Client: What is the target, and where does the binder sit?

Consultant: It is a GNAT family N-acetyltransferase from Hyphomicrobiales. The site spans a helical face and neighbouring loops and strands. All structures and effects on binding here are computational judgements of a modelled interface, not measurements.

Client: The target sequence is: MVVTIRAITLGDAAGYNAVLGAVAREQKYLRMTDAPPIERTRNFVAHNIERRNPHLVAVNQDVVIGWCDICREPDMARHVGSLGMGVMSGFRGRGVGSALMKSALAAAKEEGFKRIELEVYASNTKAIALYERFGFEREGLRRKAVCIQNAWDDVVPMGLLWL

The starting antibody Fv, numbered sequentially along each chain, is: VH: QVQLVQSGAEVKKPGASVKVSCKASGYTFTIYSIHWVRQAPGQGLEWMGWINPYDGTTNYTQMFQGRVTMTRDTSISTAYMEVSRLRSDDTAVYYCAREWPGPISSIWGLVWGKGTTVTVSS VL: QSALTQPPSASGSPGQSVTISCTGTSSDVGLLEGVSWYQQHPGKAPKLMIYEVSKRPSGVPDRFSGSKSGNTASLTVSGLQAEDEADYYCSSFDFSGTAVFGGGTKLTVL

Predicted complex (target, then binder):
């Protein structure tokens, strides 16, 4: 299995929207339950490219199978990036998430970020373990902050500092 | 600096149409959606819809379906909003606002124009 | 779709703290996860005061703070000043870009 990690282009918008939708429809990992309209996804990709926000895709045989984006916070927090990522279910547990994370964090360091933060559902113990391996630390617990398929879950904010 | 400059106040009679303009500067016009929000005197904010300036795609609130048309001219970075068949209860301040995007197509908030007062009276 | 519910008014004396609530429904996934708050003085456009529940854009004093508990978001204005007298709106967007606004709260400084 050959997976390429590279920066997103506008030509990837449809493939990125498809993997985003597939992960969202699992209703386990993301706040959204389906992909947004593709024109909104295209705007997000264009915004990240223009703002030099790291936005990586994982590609297998010309199919987008995962992403990781780090969006710069504004103003007094412009040293901070908010991280979002996902991997298609058939490609999990094979190092794709680690490869995406490594490339996104390296790009963020080059762009001068000093803090990367994210939120993860407490039930997603594999993602939490991945984030901890990259040096993210838990910064709290928002109890019962989401209800997914009639089941409560908590939200765990995590941060990585390069100060 | 992001700026949204709106056209001036309008006085209209019932049954007429009004077209408000919103000229954008300080950013790449085509990559951020423009929202239109109105506010009747003494009332709250009422979302009308958005336009994607890249391709002209729109999304209108159900109440305005068939009465509102949102357009843009990318050569002059200007969005337009037109309401037809005006009624006295369309009297309001009409705002254009640019999205302030967050991760995964989320919206952190809006950056607002100063508003255009439209008065509909017989 | 479900509205965000705010009290129609709130008041406080200079130097005090006032909290304005914004209540959604639990049936709207993510409705309160990205709550923003706007301040609007008479005759002026709304100004963003809080985004993503608790974050302040540049130029907003730190006496404005946001929080969330359950299906209720809150805007707190501490050290109340005369210029804080305004209307305050909570808002959120769904992932199609549709906005939901609260009905607004008129804050009076006594």
């Amino acid at each position: 299995m050959v997976v390429t990690i590279r920066a997103i282009t506008l030509g990837d918008a449809a493939g990125y929207n498809a993997v985003l939708g597939a992960v969202a429809r699992e209703q386990k990992y993301l706040r959204m339950t389906d992909a947004p309209p593709i024109e909104r996804t295209r705007n997000f990709v264009a915004h990240n490219i223009e703002r030099r926000n790291p936005h990586l895709v994982a590609v297998n045989q010309d199919v987008v199978i995962g992403w990781c984006d780090i969006c710069r916070e504004p103003d007094m927090a412009r040293h901070v990036g908010s991280l979002g990522m996902g991997v298609m279910s058939g490609f999990r547990g094979r190092g794709v998430g680690s490869a995406l994370m490594k490339s996104a964090l390296a790009a963020a360091k080059e762009e001068g970020f000093k803090r990367i933060e994210l939120e993860v559902y407490a039930s997603n113990t594999k993602a939490i373990a991945l984030y901890e391996r990259f040096g993210f630390e838990r910064e709290g617990l928002r109890r019962k902050a989401v209800c997914i398929q009639n089941a409560w879950d908590d939200v765990v904010p995590m941060g990585l500092l390069w100060l | 600096q992001v700026q949204l400059v709106q056209s001036g106040a309008e006085v209209k009679k019932p049954g007429a149409s009004v077209k408000v303009s919103c000229k954008a500067s300080g950013y790449t016009f085509t990559i951020y959606s423009i929202h239109w929000v109105r506010q009747a005197p003494g009332q709250g904010l009422e979302w009308m819809g958005w336009i994607n300036p890249y391709d002209g795609t729109t999304n209108y609130t159900q109440m305005f379906q068939g009465r509102v048309t949102m357009t843009r001219d990318t050569s002059i970075s200007t969005a337009y909003m037109e309401v037809s068949r005006l009624r006295s209860d369309d009297t309001a301040v009409y705002y254009c606002a640019r999205e302030w995007p967050g991760p995964i197509s989320s919206i952190w908030g809006l950056v607002w124009g100063k508003g255009t007062t439209v008065t509909v009276s017989s | 779709q479900s509205a965000l519910t705010q009290p129609p008014s709130a008041s406080g004396s200079p130097g005090q703290s006032v909290t304005i609530s914004c209540t959604g429904t639990s049936s709207d996934v993510g409705l309160l996860e990205g709550v923003s708050w706007y301040q609007q003085h008479p005759g002026k456009a709304p100004k963003l005061m809080i985004y993503e529940v608790s974050k302040r854009p540049s130029g907003v004093p730190d006496r404005f703070s946001g929080s969330k508990s359950g299906n209720t978001a809150s805007l707190t204005v501490s050290g109340l000043q005369a210029e804080d007298e305004a209307d305050y709106y909570c808002s959120s967007f769904d992932f199609s870009g549709t906005a939901v606004f609260g009905g607004g709260t008129k804050l009076t400084v006594l």

How do heavy-chain T57V and W108R affect recognition?

Consultant: Predicted recognition improves. In heavy-chain CDR-H3, W108 only packs against target E73, whereas R108 forms a salt bridge with it and touches P74. V57, in CDR-H2, keeps threonine's contact with target E39. Pairing a positive charge with E73 plausibly helps, though neither mutation is tested alone. Both carry forward.

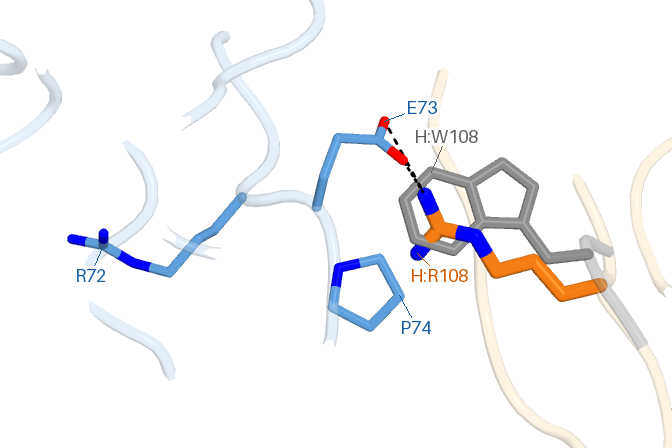
Heavy-chain W108R beside target R72, E73 and P74, with the old side chain gray, the new one orange and the target's residues blue. These views use one predicted model apiece and draw its polar contacts as dashes; the text counts only contacts that most of the models share.

Client: What do heavy-chain T30V and V57A mean for target engagement?

Consultant: Engagement is probably much weaker, so neither stays. Heavy-chain position 30 still grazes target N43, and A57 still meets E39. Light-chain E33 loses its salt bridge to target R31, but the contacts at the mutated positions don't explain the drop.

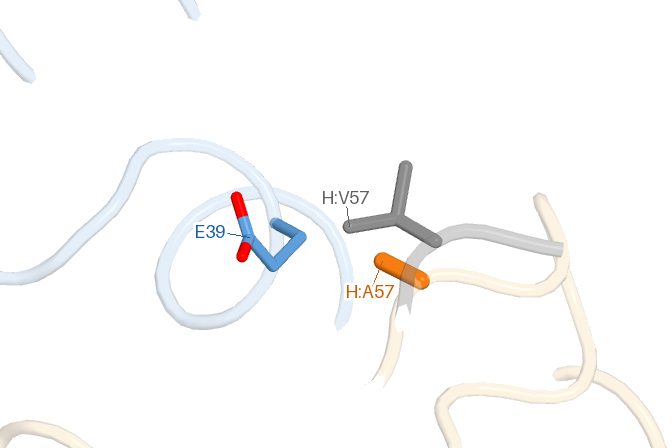
Heavy-chain V57A beside target E39.

Client: Do heavy-chain R108F and light-chain F95Y improve affinity?

Consultant: No, predicted affinity drops sharply, and both are discarded. Heavy-chain F108 touches target P74 but cannot pair with E73's charge. Light-chain Y95, in CDR-L3, keeps target M32 and adds R31, but loses a backbone hydrogen bond to R40. The lost salt bridge is a suspect, though the whole pose shifts.

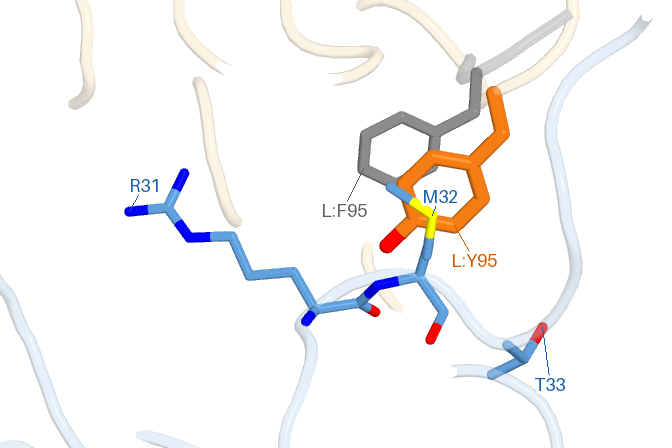
Light-chain F95Y beside target R31, M32 and T33.

Client: How does recognition respond to heavy-chain V57K and P101N?

Consultant: It is predicted to suffer badly, so neither is kept. In the best design so far, heavy-chain V57 rests against target E39 and P101 against H47. Both replacements are polar, but the variant has no reliable placement, so I can't say whether lysine reaches E39.

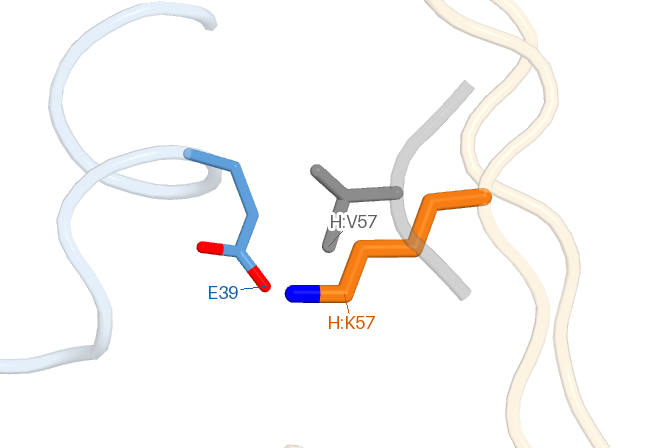
Heavy-chain V57K beside target E39.

Client: What happens to engagement with heavy-chain Y54V and light-chain E33D?

Consultant: It probably weakens greatly, and both are dropped. Heavy-chain Y54 lies against target R42, and light-chain E33 pairs with target R31. Shorter side chains might fall short of these arginines, but the new pose is too uncertain to tell.

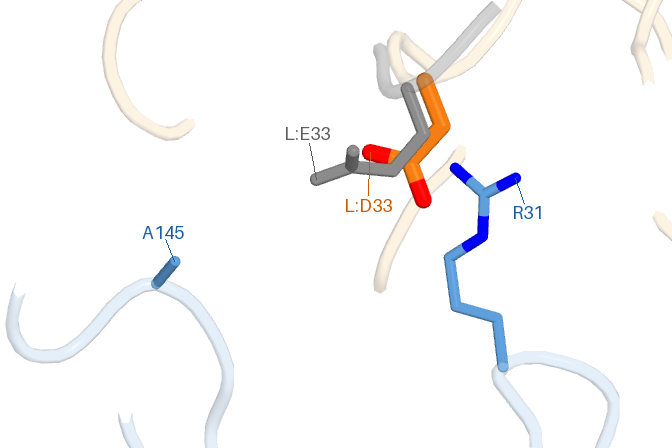
Light-chain E33D near target R31 and A145, with the variant laid onto the earlier design's pose.

Client: Does affinity rise with heavy-chain I31T and G102R plus light-chain F95H?

Consultant: No, computed affinity falls steeply, and none stays. Beforehand, heavy-chain I31 covers target A46 and E50, heavy-chain G102 skims F44, and light-chain F95 meets M32 and R40. Losing hydrophobic surface or crowding in an arginine could hurt, but no trustworthy pose emerges.

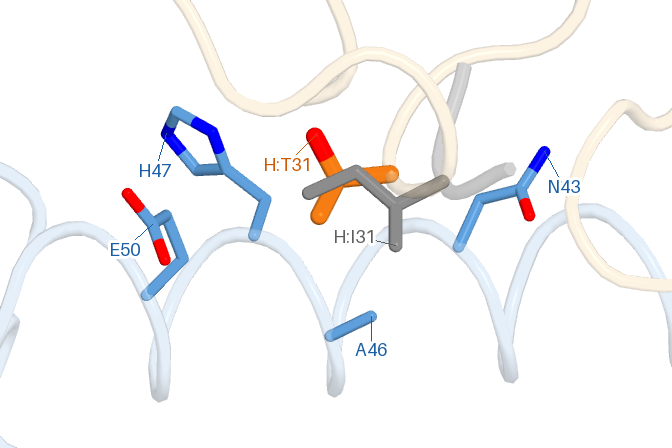
Heavy-chain I31T beside target N43, A46, H47 and E50.

Client: What is the effect on recognition of heavy-chain I31T with light-chain Y51S and G97V?

Consultant: Modelled recognition suffers greatly, so all are set aside. Threonine again replaces the isoleucine against target A46 and E50. Light-chain Y51S removes a framework ring from target P74, and G97V adds bulk near R40. With the binder's position uncertain, the cause remains open.

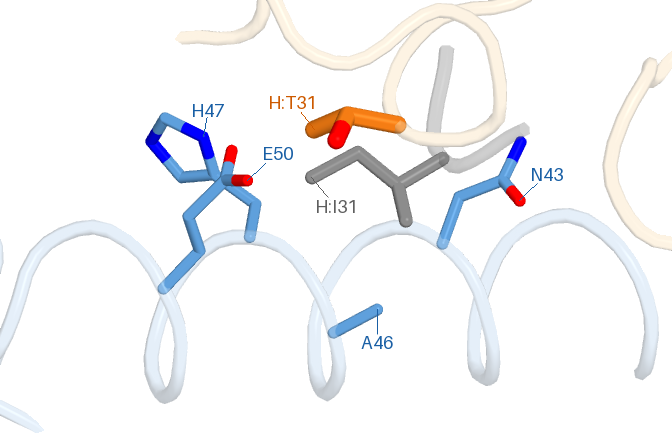
Heavy-chain I31T near target N43, A46, H47 and E50, with the variant laid onto the earlier design's pose.

Client: What do you expect for engagement from light-chain P57R and G97D?

Consultant: Probably far weaker engagement, so neither is adopted. The original residues hardly reach the target, while light-chain R57 forms a salt bridge with target D75 and D97 forms one with R40. However, heavy-chain E99 loses its bridge to R40, and light-chain S96 leaves target P37. New charge pairs may simply displace existing contacts.

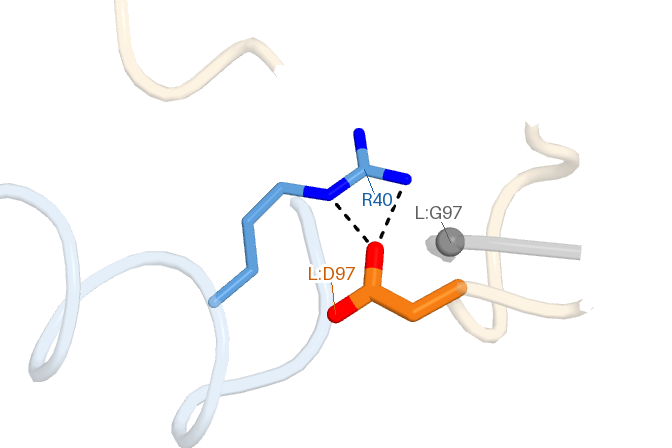
Light-chain G97D beside target R40.

Client: Do heavy-chain P101I and I104H with light-chain F95Y increase affinity?

Consultant: Yes, predicted affinity improves, and all three carry forward. Heavy-chain P101 touches only target H47, while I101 spreads across N43, F44 and H47, a helical surface that plausibly suits a branched hydrophobic group. Heavy-chain H104 trades glancing contacts for packing on target L83. Light-chain Y95 hydrogen-bonds to the target backbone at R31 and M32. That tyrosine also appears in an earlier losing round, so context seems to matter.

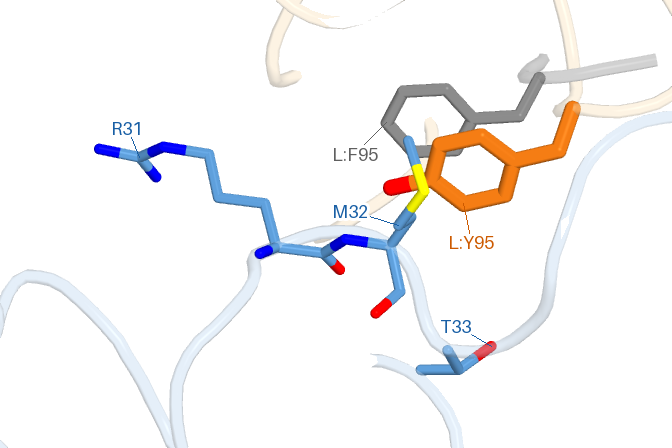
Light-chain F95Y beside target R31, M32 and T33.

Client: How do heavy-chain G102M and S105L change recognition?

Consultant: Predicted recognition suffers severely, so the pair is rejected. Heavy-chain S105 makes only light contacts, whereas L105 packs against target L20, M32, P36, T41 and F44. But M102 now covers target N43 and F44, and heavy-chain I101 loses both, along with H47. Methionine appears to displace its neighbour.

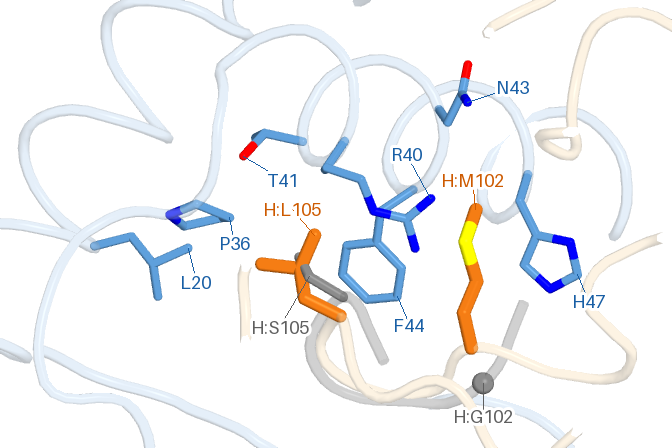
Heavy-chain S105L and G102M among target L20, P36, R40, T41, N43, F44 and H47.

Client: What follows for engagement from heavy-chain D55S and S105L?

Consultant: Engagement is probably stronger, and both join the best design so far. Heavy-chain L105 fills the largely hydrophobic patch of target L20, M32, T41 and F44 that serine hardly uses, and its backbone hydrogen-bonds to R40. Heavy-chain D55S gives up a salt bridge to target R42 but removes a like charge beside E39. Either could help, and the result points to G102M as the previous round's problem.

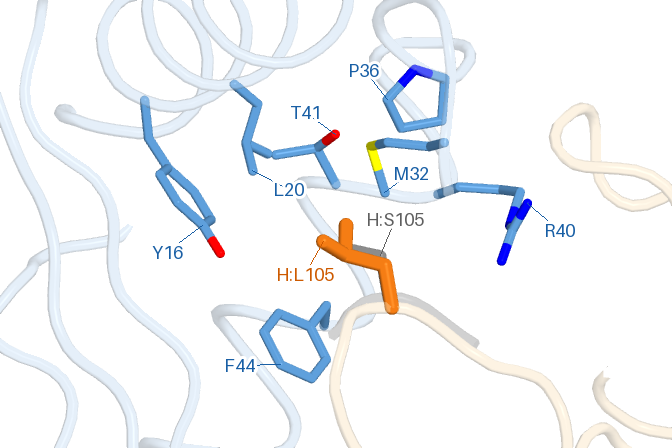
Heavy-chain S105L among target Y16, L20, M32, P36, R40, T41 and F44.

Client: Is affinity higher with heavy-chain I101G and R108K plus light-chain P57Q?

Consultant: No, it is predicted to be much lower, and none is retained. Heavy-chain G101 abandons isoleucine's packing on target N43, F44 and H47. Heavy-chain K108 stays positive yet only brushes target E73, so charge alone seems insufficient. Light-chain Q57 loses proline's faint contact with target D75.

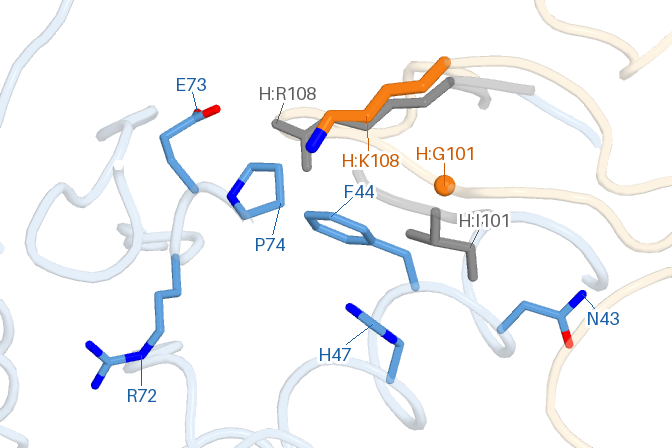
Heavy-chain R108K and I101G near target N43, F44, H47, R72, E73 and P74.

Client: How is recognition affected by heavy-chain I31L, Y32D and I101Q?

Consultant: It suffers in the prediction, so these are left behind. In CDR-H1, L31 preserves packing on target A46, H47 and E50 and adds a backbone hydrogen bond to H47. D32 still hydrogen-bonds to H47 but loses tyrosine's packing, and Q101 no longer covers N43. Hydrogen bonds apparently don't make up for the lost nonpolar contact.

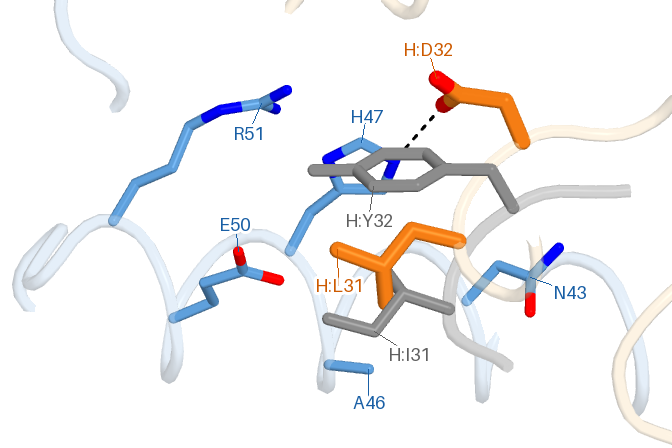
Heavy-chain I31L and Y32D beside target N43, A46, H47, E50 and R51.

Client: What would heavy-chain T30V, I31L and R108S do to engagement?

Consultant: They would probably weaken it greatly, so none stays. The first two alter heavy-chain residues facing target N43, A46, H47 and E50, and serine cannot replace arginine's salt bridge to E73. That loss may matter, but there is no dependable pose to check.

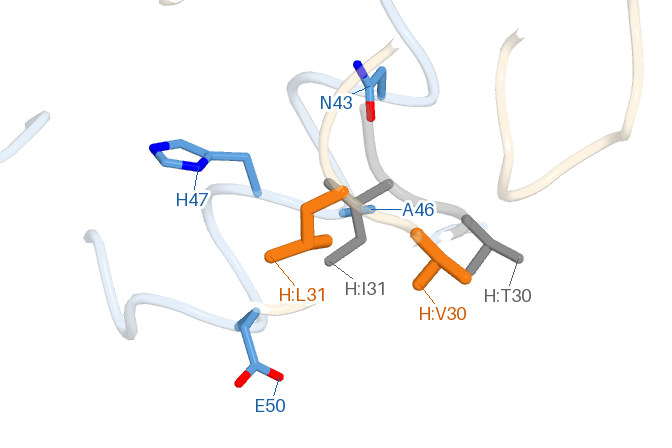
Heavy-chain I31L and T30V beside target N43, A46, H47 and E50.

Client: Do heavy-chain Y54S and L105W strengthen affinity?

Consultant: No, modelled affinity drops, and neither is kept. The pose moves, with heavy-chain S54 hydrogen-bonding to target E50 where tyrosine packs on R42. W105 leaves leucine's patch and only skims target R31, S82, L83 and G84. Tryptophan may be too bulky for that patch.

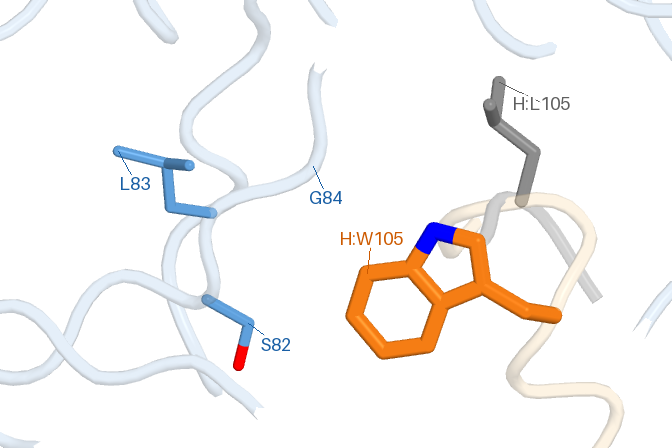
Heavy-chain L105W near target S82, L83 and G84, with the old binder laid onto the new pose.

Client: What becomes of recognition with heavy-chain I31Q, Y32H and Y54V?

Consultant: It is predicted to suffer heavily, so all three are dropped. Heavy-chain Q31 hydrogen-bonds to target E50 but loses packing on A46 and E50. H32 gives up tyrosine's firm hold on target H47, and V54 loses R42. The binder shifts, plausibly because its packing along this helix thins.

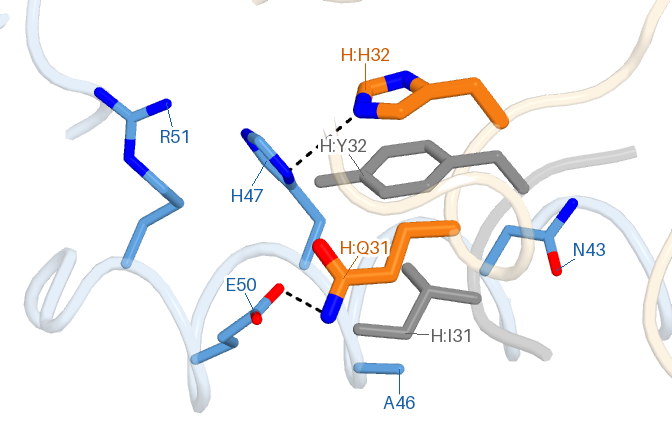
Heavy-chain I31Q and Y32H beside target N43, A46, H47, E50 and R51.

Client: Which design is best overall?

Consultant: The one combining heavy-chain D55S, T57V, P101I, I104H, S105L and W108R with light-chain F95Y. It is predicted to bind far better than the start, with a confidently modelled interface.

Its sequence is: VH: QVQLVQSGAEVKKPGASVKVSCKASGYTFTIYSIHWVRQAPGQGLEWMGWINPYSGVTNYTQMFQGRVTMTRDTSISTAYMEVSRLRSDDTAVYYCAREWIGPHLSIRGLVWGKGTTVTVSS VL: QSALTQPPSASGSPGQSVTISCTGTSSDVGLLEGVSWYQQHPGKAPKLMIYEVSKRPSGVPDRFSGSKSGNTASLTVSGLQAEDEADYYCSSFDYSGTAVFGGGTKLTVL

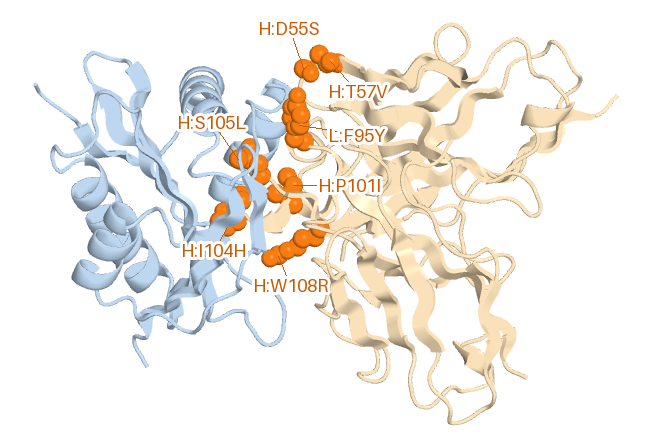
The whole final complex, with the target pale blue, the binder pale orange and side chains that differ from the start as orange spheres.

Client: What does this target want from a binder?

Consultant: The predictions favor branched hydrophobic side chains at heavy-chain 101, across target N43, F44 and H47, and at 105, against L20, M32 and F44. They favor keeping heavy-chain I31, Y32 and Y54 against the helix from target R42 to E50. Salt bridges anchor the loops, with heavy-chain R108 and light-chain K55 meeting target E73, and light-chain E33 meeting R31.

They disfavor bulk at heavy-chain 102, tryptophan at 105, smaller replacements for those tyrosines, and new charges that displace established pairs. Because the mutations come in groups, these preferences are inferences about each position.